The target was an excisionase family DNA binding protein from Acidobacteriaceae.

Target sequence: MTLMDALHSPNYLDPLWHPADTATYLGLHEKTVIKMARLHQLPALRLGKHWRFRRADLVAWTESQVQSTCQPVE

Starting nanobody (VHH) binder, numbered sequentially along the chain: EVQLVESGGGLVQPGGSLTLSCAASGFTFSSSSMAWYRQAPGKKRELVAAINAERDTMYMDSVKGRFTISRDNAKNSVYLQMNSLRAEDTAVYYCARTSPLRPGRISWGQGTLVTVSS

Backbone model:
């Protein structure tokens, strides 16, 4: 990947959040964010040994948690 | 087609214990991540505990050390053992499933009420 490709990559235009950034956004501990990602409770990307998060995915996920697709009934 | 049926809720005194069960159908249970969430009156639904297909577990800090999540793939069931219950644990508890294809998108059960009151 050339330098010009890196400047136009999704990472450049929409920088990926680290677990600490995500933790601040969600009001959680960083280790909790990592565990949630590993157990498929958050939309996340695995890059090597590290977790990364797209801000747009987290915003969409937060909105879907407020508006459940299943109605809670007794 | 996904069905999650919770049971085991009830009224219990502080310090008491309950075991919640969730019977699952309509998906490949053994490869799914499962979780328990809860919703207290006037609050948003929040994660309590989760378990993946490899039986790795996580717990939110508010329940760590008191609650234990487990699964039985032969019975397509997930359980939540709740010990040392407190008034703040009062909530409707929901069984939840996430698909590896849509992480963070959750299917819910109907819920079972747990009331902790002296």
């Amino acid at each position: 990947m050339t330098l010009m490709d890196a400047l136009h990559s999704p990472n450049y235009l929409d920088p990926l959040w680290h677990p600490a950034d995500t933790a601040t956004y969600l009001g959680l501990h960083e280790k909790t964010v990592i565990k949630m990602a590993r157990l498929h409770q958050l939309p996340a990307l695995r890059l090597g040994k590290h977790w990364r998060f797209r801000r747009a995915d987290l915003v969409a996920w937060t909105e879907s948690q407020v508006q459940s697709t299943c109605q809670p009934v007794e | 087609e996904v069905q999650l049926v919770e049971s085991g809720g009830g009224l219990v005194q502080p310090g008491g214990s309950l075991t919640l069960s969730c019977a699952a159908s309509g998906f490949t249970f053994s490869s799914s991540s499962m979780a328990w969430y809860r919703q207290a009156p006037g609050k948003k639904r929040e994660l309590v505990a989760a378990i993946n297909a490899e039986r790795d577990t996580m717990y939110m800090d508010s329940v760590k050390g008191r609650f234990t999540i487990s699964r039985d793939n032969a019975k397509n069931s997930v359980y939540l053992q709740m010990n040392s219950l407190r008034a703040e644990d009062t909530a409707v508890y929901y069984c939840a499933r996430t698909s590896p294809l849509r992480p963070g998108r959750i299917s819910w059960g109907q819920g079972t009420l747990v009331t902790v009151s002296s």

All structures and binding outcomes described here were computed predictions, not measurements.

The first variant changed binder aspartate 56 to asparagine in CDR2, with glycine 104 to methionine and arginine 105 to leucine in CDR3. It ranked worse than the parent sequence. In the parent, Gly104 had hydrogen-bonded through its backbone to target Trp61 and to the backbone of target His40. Asp56 had only grazed target Arg38 and Leu39, and Arg105 had no consistent partner. The variant could not be placed reliably on the target, and no single substitution could be blamed.

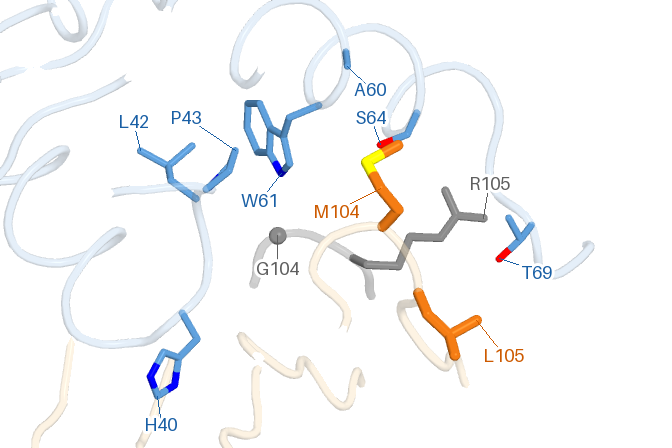
Glycine 104 to methionine and arginine 105 to leucine, overlaid on the parent pose near target His40, Pro43 and Trp61, with old side chains gray, new ones orange and target residues blue. In every panel, a dashed line is a polar contact in that particular model; the description keeps to bonds found in a majority of the models.

Changing alanine 35 to threonine in CDR1 made the nanobody less likely to bind, by the model. Ala35 had made marginal contact with target Gln41. The variant's orientation was uncertain, but a larger, branched side chain may have been hard to accommodate there.

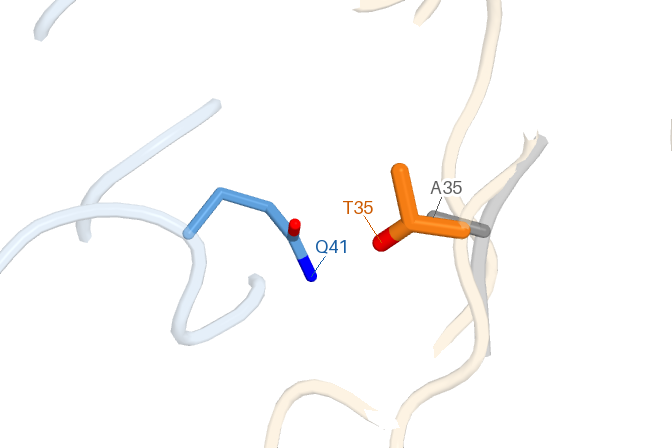
Alanine 35 to threonine, overlaid on the parent pose beside target Gln41.

With glycine 104 to arginine in CDR3, the ranking stayed about the same, and the parent sequence was kept. No dependable structure showed whether the backbone hydrogen bonds to target His40 and Trp61 survived. Such bonds need no particular side chain, which may explain why a much larger residue was tolerated.

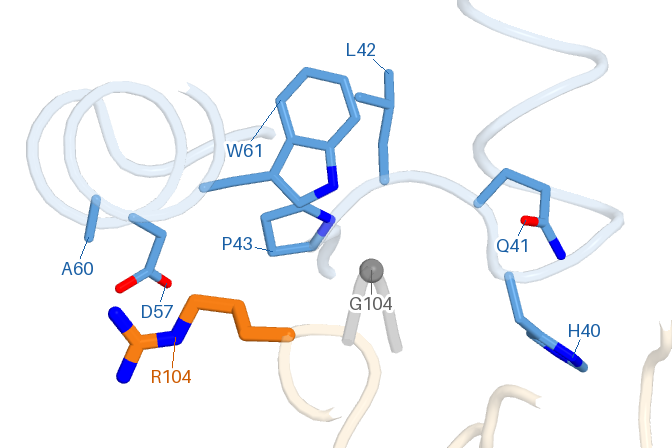
Glycine 104 to arginine, with target His40, Asp57 and Trp61.

A variant carrying methionine 58 to phenylalanine in CDR2 ranked worse. Met58 had rested against Lys35, Met36 and Leu39 on a target helix. Flexible methionine can mould itself to such a surface, and a rigid ring probably fitted less well, although the new contacts could not be established.

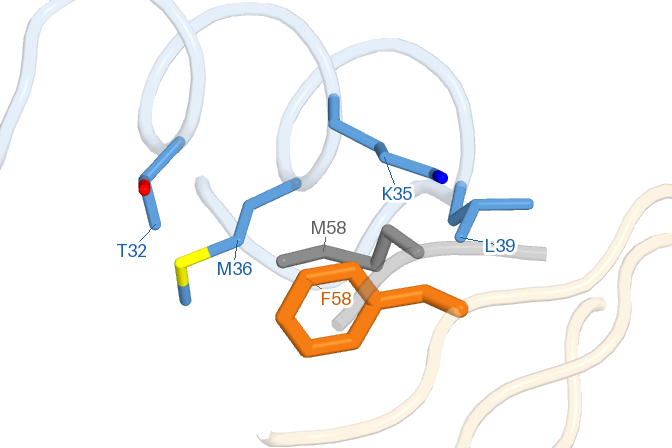
Methionine 58 to phenylalanine, with target Thr32, Lys35, Met36 and Leu39.

The substitution of threonine 57 to isoleucine in CDR2 ranked better and entered the parent sequence. Thr57 had brushed target Arg38 and Leu39, and Ile57 only brushed Leu39, so its own contacts did not explain the gain. In the new parent, however, neighbouring Asp56 formed a salt bridge with target Arg38. Replacing the hydroxyl with a nonpolar group may have acted indirectly, by adjusting how the loop sat.

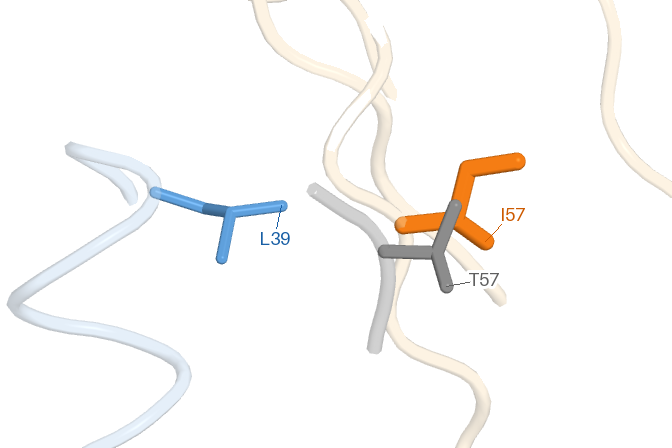
Threonine 57 to isoleucine, beside target Leu39.

Methionine 58 to phenylalanine was next combined with two CDR3 substitutions, arginine 102 to serine and isoleucine 106 to threonine. The model judged this variant less likely to bind. Arg102 had made no lasting contact, and Ile106 had only skimmed target Gln41, Trp61 and Gln65. The new arrangement was unresolved, but disturbed packing at position 58 against target Lys35, Met36 and Leu39 was a plausible cause, since phenylalanine had already been unfavourable alone.

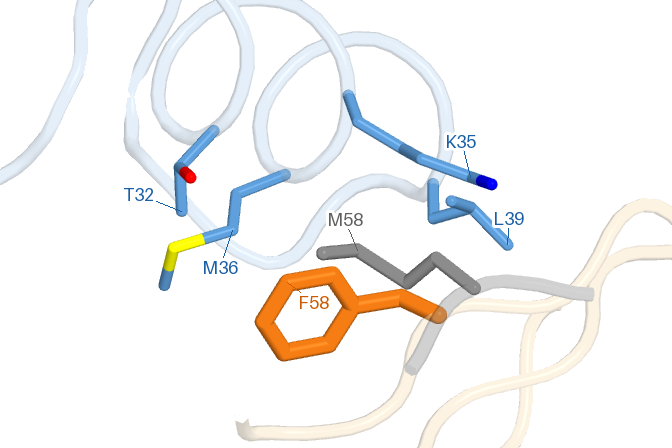
Methionine 58 to phenylalanine within the triple variant, with target Lys35, Met36 and Leu39.

Another variant joined serine 33 to asparagine in CDR1 with aspartate 56 to asparagine and isoleucine 57 to threonine in CDR2. It ranked far worse. Ser33 had lain against target His40, hydrogen-bonding to it and to the backbone of target Leu39. The variant, which had no trustworthy placement, altered this small polar residue, removed the charge paired with target Arg38 and undid the earlier gain at position 57. Any of these could have contributed.

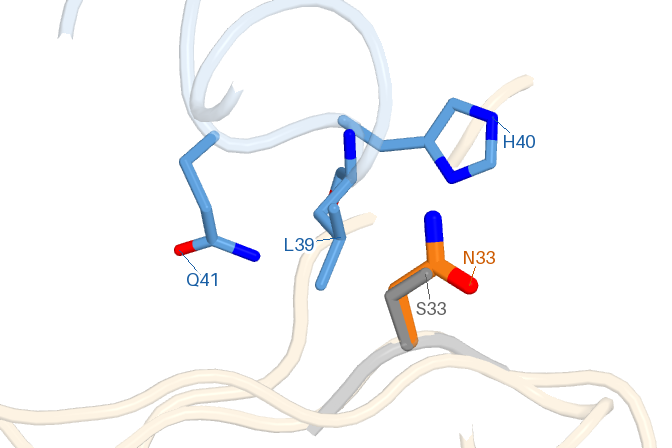
Serine 33 to asparagine within the triple variant, overlaid on the parent pose near target Leu39, His40 and Gln41.

Together, alanine 50 to glutamine and aspartate 56 to methionine in CDR2 and proline 100 to tyrosine in CDR3 left the nanobody far less likely to bind, by the model. Ala50 had nestled against target Leu39 and Gln41, Asp56 had paired with target Arg38, and Pro100 had leaned on target His40. Crowding by the larger side chains and loss of the salt bridge were both possible causes, with no reliable structure to separate them.

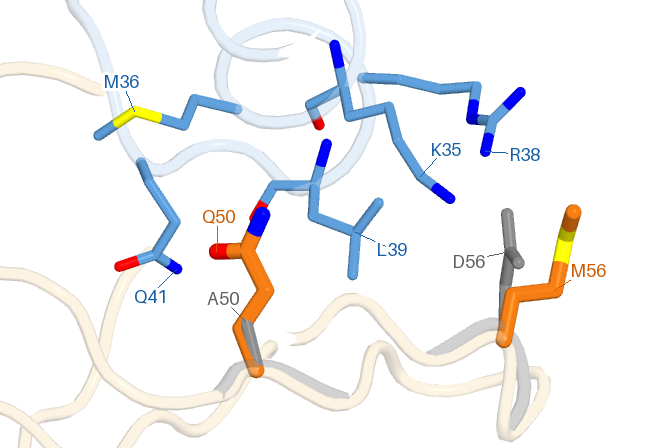
Aspartate 56 to methionine and alanine 50 to glutamine, overlaid on the parent pose near target Arg38, Leu39 and Gln41.

On its own, serine 33 to asparagine ranked far worse than the parent sequence. The short serine hydroxyl had reached both target His40 and the backbone of target Leu39. Asparagine can also form hydrogen bonds, but its longer amide perhaps did not suit the spacing in this parent's pose. Where it lay remained uncertain.

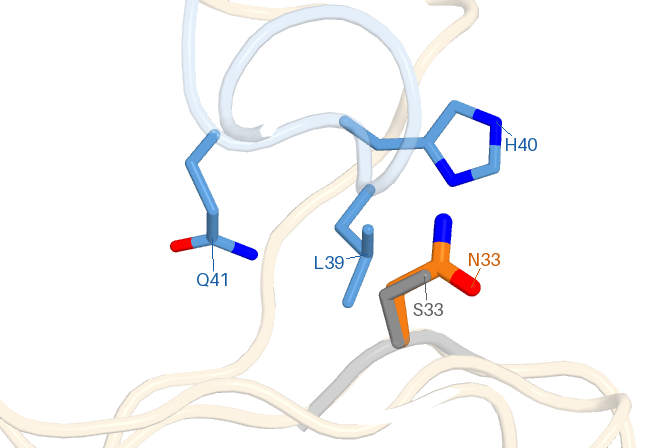
Serine 33 to asparagine alone, overlaid on the parent pose near target Leu39, His40 and Gln41.

Alanine 50 to leucine in CDR2, accompanied by proline 100 to glutamine and proline 103 to serine in CDR3, ranked far worse. Both prolines had pressed against target His40, while Ala50 had met target Leu39 and Gln41. No clear binding mode emerged. Leucine may have overfilled the space taken by a methyl group, or losing the proline rings may have loosened CDR3.

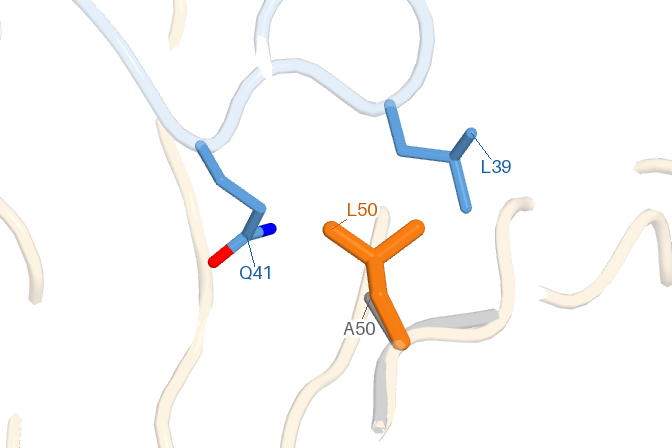
Alanine 50 to leucine, overlaid on the parent pose beside target Leu39 and Gln41.

When aspartate 56 to asparagine was tested alone, the model rated the variant far less likely to bind. Asparagine keeps nearly the shape of aspartate but lacks the negative charge that had supported the salt bridge to target Arg38. Although the variant's contacts were undetermined, this comparison suggested that the charge mattered.

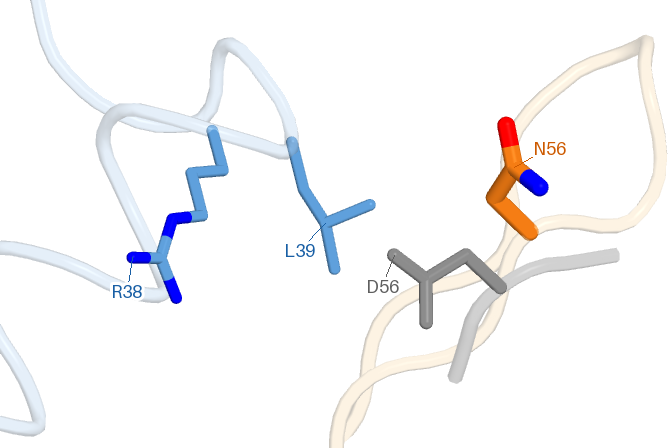
Aspartate 56 to asparagine, with target Arg38 and Leu39.

The combination of aspartate 56 to glutamate, proline 100 to threonine and proline 103 to isoleucine ranked worse. Glutamate preserved the charge facing target Arg38 but held it on a longer side chain, and both proline rings that had met target His40 were gone. The complex was not modelled with confidence, so poorer salt-bridge geometry could not be distinguished from a change in CDR3.

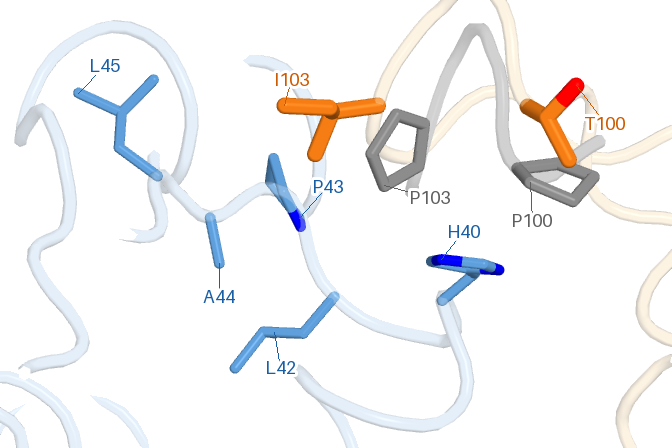
Proline 103 to isoleucine and proline 100 to threonine, with target His40, Leu42 and Pro43.

A variant spanning all three CDRs carried serine 33 to leucine, alanine 50 to valine and threonine 98 to phenylalanine. It was far less likely to bind, by the model. Thr98 had hydrogen-bonded to target Gln41 and the His40 backbone, and Ser33 to target His40 and the Leu39 backbone. Both hydroxyls were removed, and position 50 gained bulk beside target Leu39 and Gln41. The new geometry was unclear, but these nonpolar groups could have crowded the site and left its polar atoms without partners.

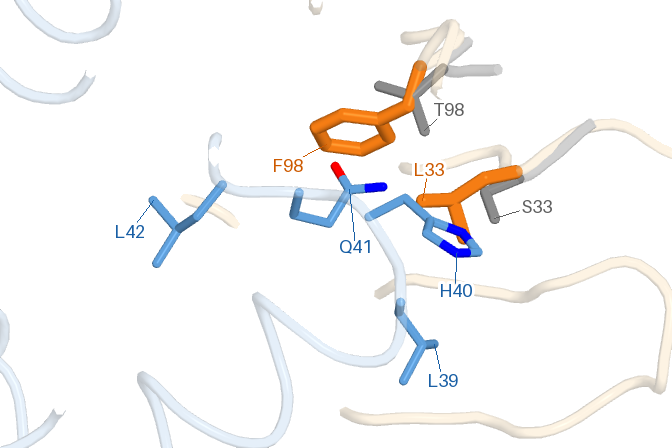
Serine 33 to leucine and threonine 98 to phenylalanine, overlaid on the parent pose near target Leu39, His40 and Gln41.

Methionine 58 to tryptophan in CDR2 ranked far worse. No convincing arrangement replaced the fit of Met58 against target Lys35, Met36 and Leu39. Taken with phenylalanine, the result suggested that this helical surface suited a slender, flexible side chain better than an aromatic one.

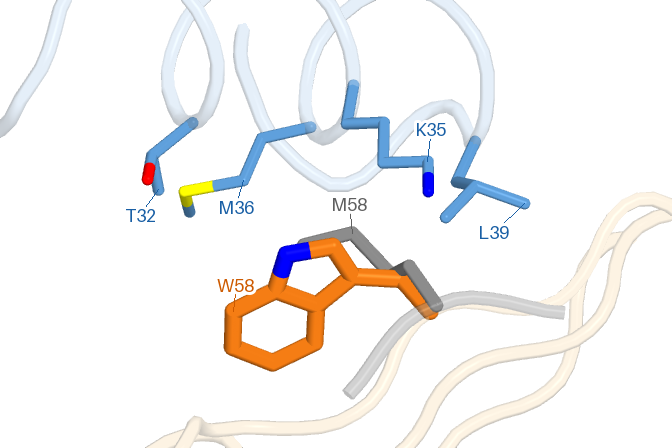
Methionine 58 to tryptophan, with target Thr32, Lys35, Met36 and Leu39.

Serine 33 to asparagine was then combined with alanine 53 to glycine in CDR2 and isoleucine 106 to threonine in CDR3. This variant ranked better and became the parent sequence. Asn33 still lay against target His40 but lacked the serine's hydrogen bonds. Position 53 had no consistent contact before or after, and position 106 gave up its faint ones.

The nanobody also shifted on the target. Asp56 now rested on target Leu39 and Thr98 on target Gln41, while target His40 lost its packing with binder Pro103 and its backbone hydrogen bond with binder Gly104. Because Asn33 alone had been strongly unfavourable, its effect apparently depended on one or both companion substitutions. Glycine may have given CDR2 room to adjust, but no variant isolated that contribution.

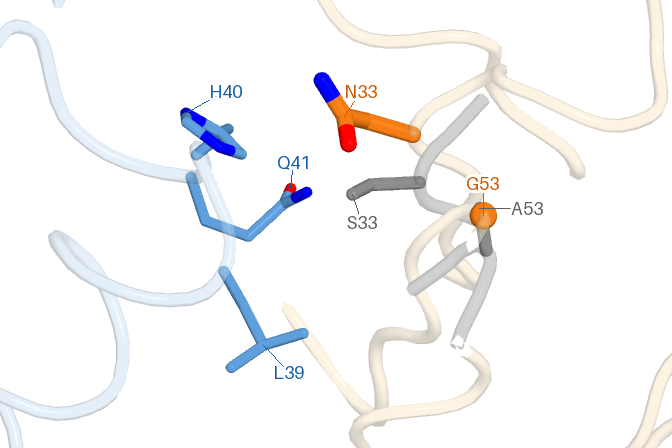
Serine 33 to asparagine and alanine 53 to glycine, with target Leu39, His40 and Gln41.

In this background, asparagine 33 to threonine made the nanobody far more likely to bind, by the model, and was carried forward. Thr33 sat against target Leu39, whereas Asn33 had faced His40, and binder Asp56 no longer rested on that leucine. The framework gained contacts as well: Tyr37 with target Trp61, Arg45 with target Gln65, and Met60 with target Leu28. Threonine is compact and offers a methyl group suited to a leucine surface, which may have let the whole binding face settle more closely.

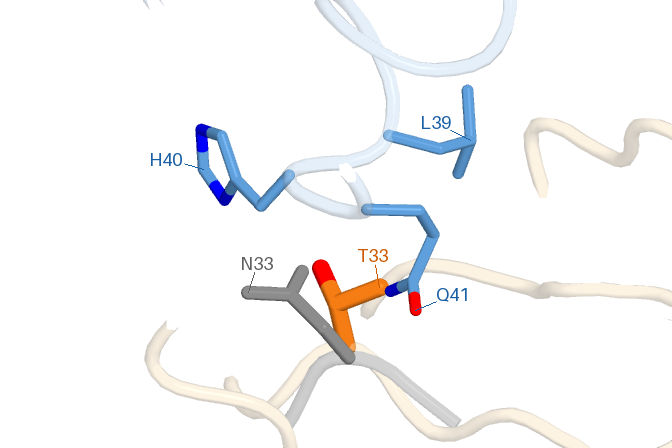
Asparagine 33 to threonine, with target Leu39, His40 and Gln41.

The substitution of threonine 33 to methionine ranked far worse. Thr33 had fitted against target Leu39, whereas the variant could not be positioned with any certainty. Methionine is chemically compatible with leucine, so its greater length or the missing hydroxyl was the likelier problem.

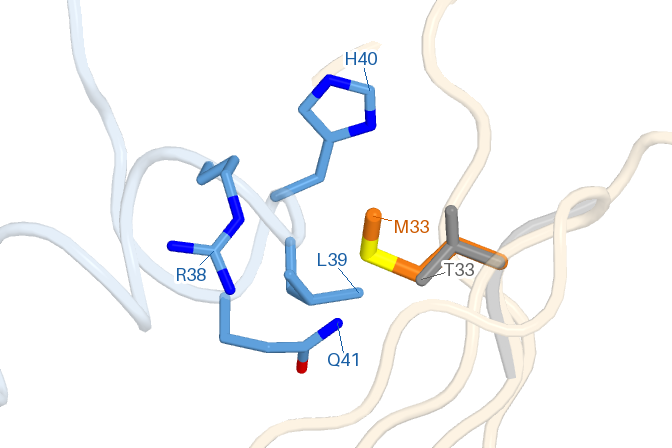
Threonine 33 to methionine, overlaid on the parent pose near target Arg38, Leu39 and His40.

The best design overall carried serine 33 to threonine, alanine 53 to glycine, threonine 57 to isoleucine and isoleucine 106 to threonine. It ranked far better than the starting nanobody, and its interface was predicted with confidence.

Final sequence: EVQLVESGGGLVQPGGSLTLSCAASGFTFSSSTMAWYRQAPGKKRELVAAINGERDIMYMDSVKGRFTISRDNAKNSVYLQMNSLRAEDTAVYYCARTSPLRPGRTSWGQGTLVTVSS

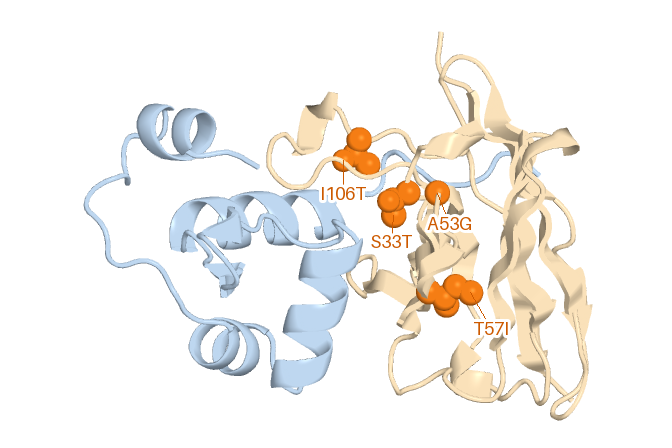
The whole final complex, with the target pale blue, the binder pale orange and the side chains that differ from the start as orange spheres.

The predictions favoured a binder that surrounded target Leu39, His40 and Gln41 with compact side chains. At binder position 33, this meant threonine against Leu39, which binder Ala50 and Asn52 also contacted. Thr98 supplied hydrogen bonds to target Gln41 and the His40 backbone, and Pro100 covered target His40 through Pro43. Positions 50, 98 and 100 were changed only in combinations, so their individual requirements remained inferences. Single substitutions gave firmer support to negatively charged Asp56 opposite target Arg38, flexible Met58 along target Lys35, Met36 and Leu39, and isoleucine over threonine at position 57.

The favoured interface also extended to target Trp61, which met binder Tyr37, Thr98, Pro100, Pro103 and Thr106. In the framework, Arg45 and Trp108 engaged target Gln65, while Leu47 and Met60 lay against target Met36. The predictions disfavoured aromatic rings at binder position 58, loss of the charge at 56, methionine at 33, threonine at 35, and combinations that enlarged Ala50 or replaced the CDR3 prolines. Asparagine at 33 was accommodated only alongside other substitutions and a shifted pose, and even there the model much preferred threonine.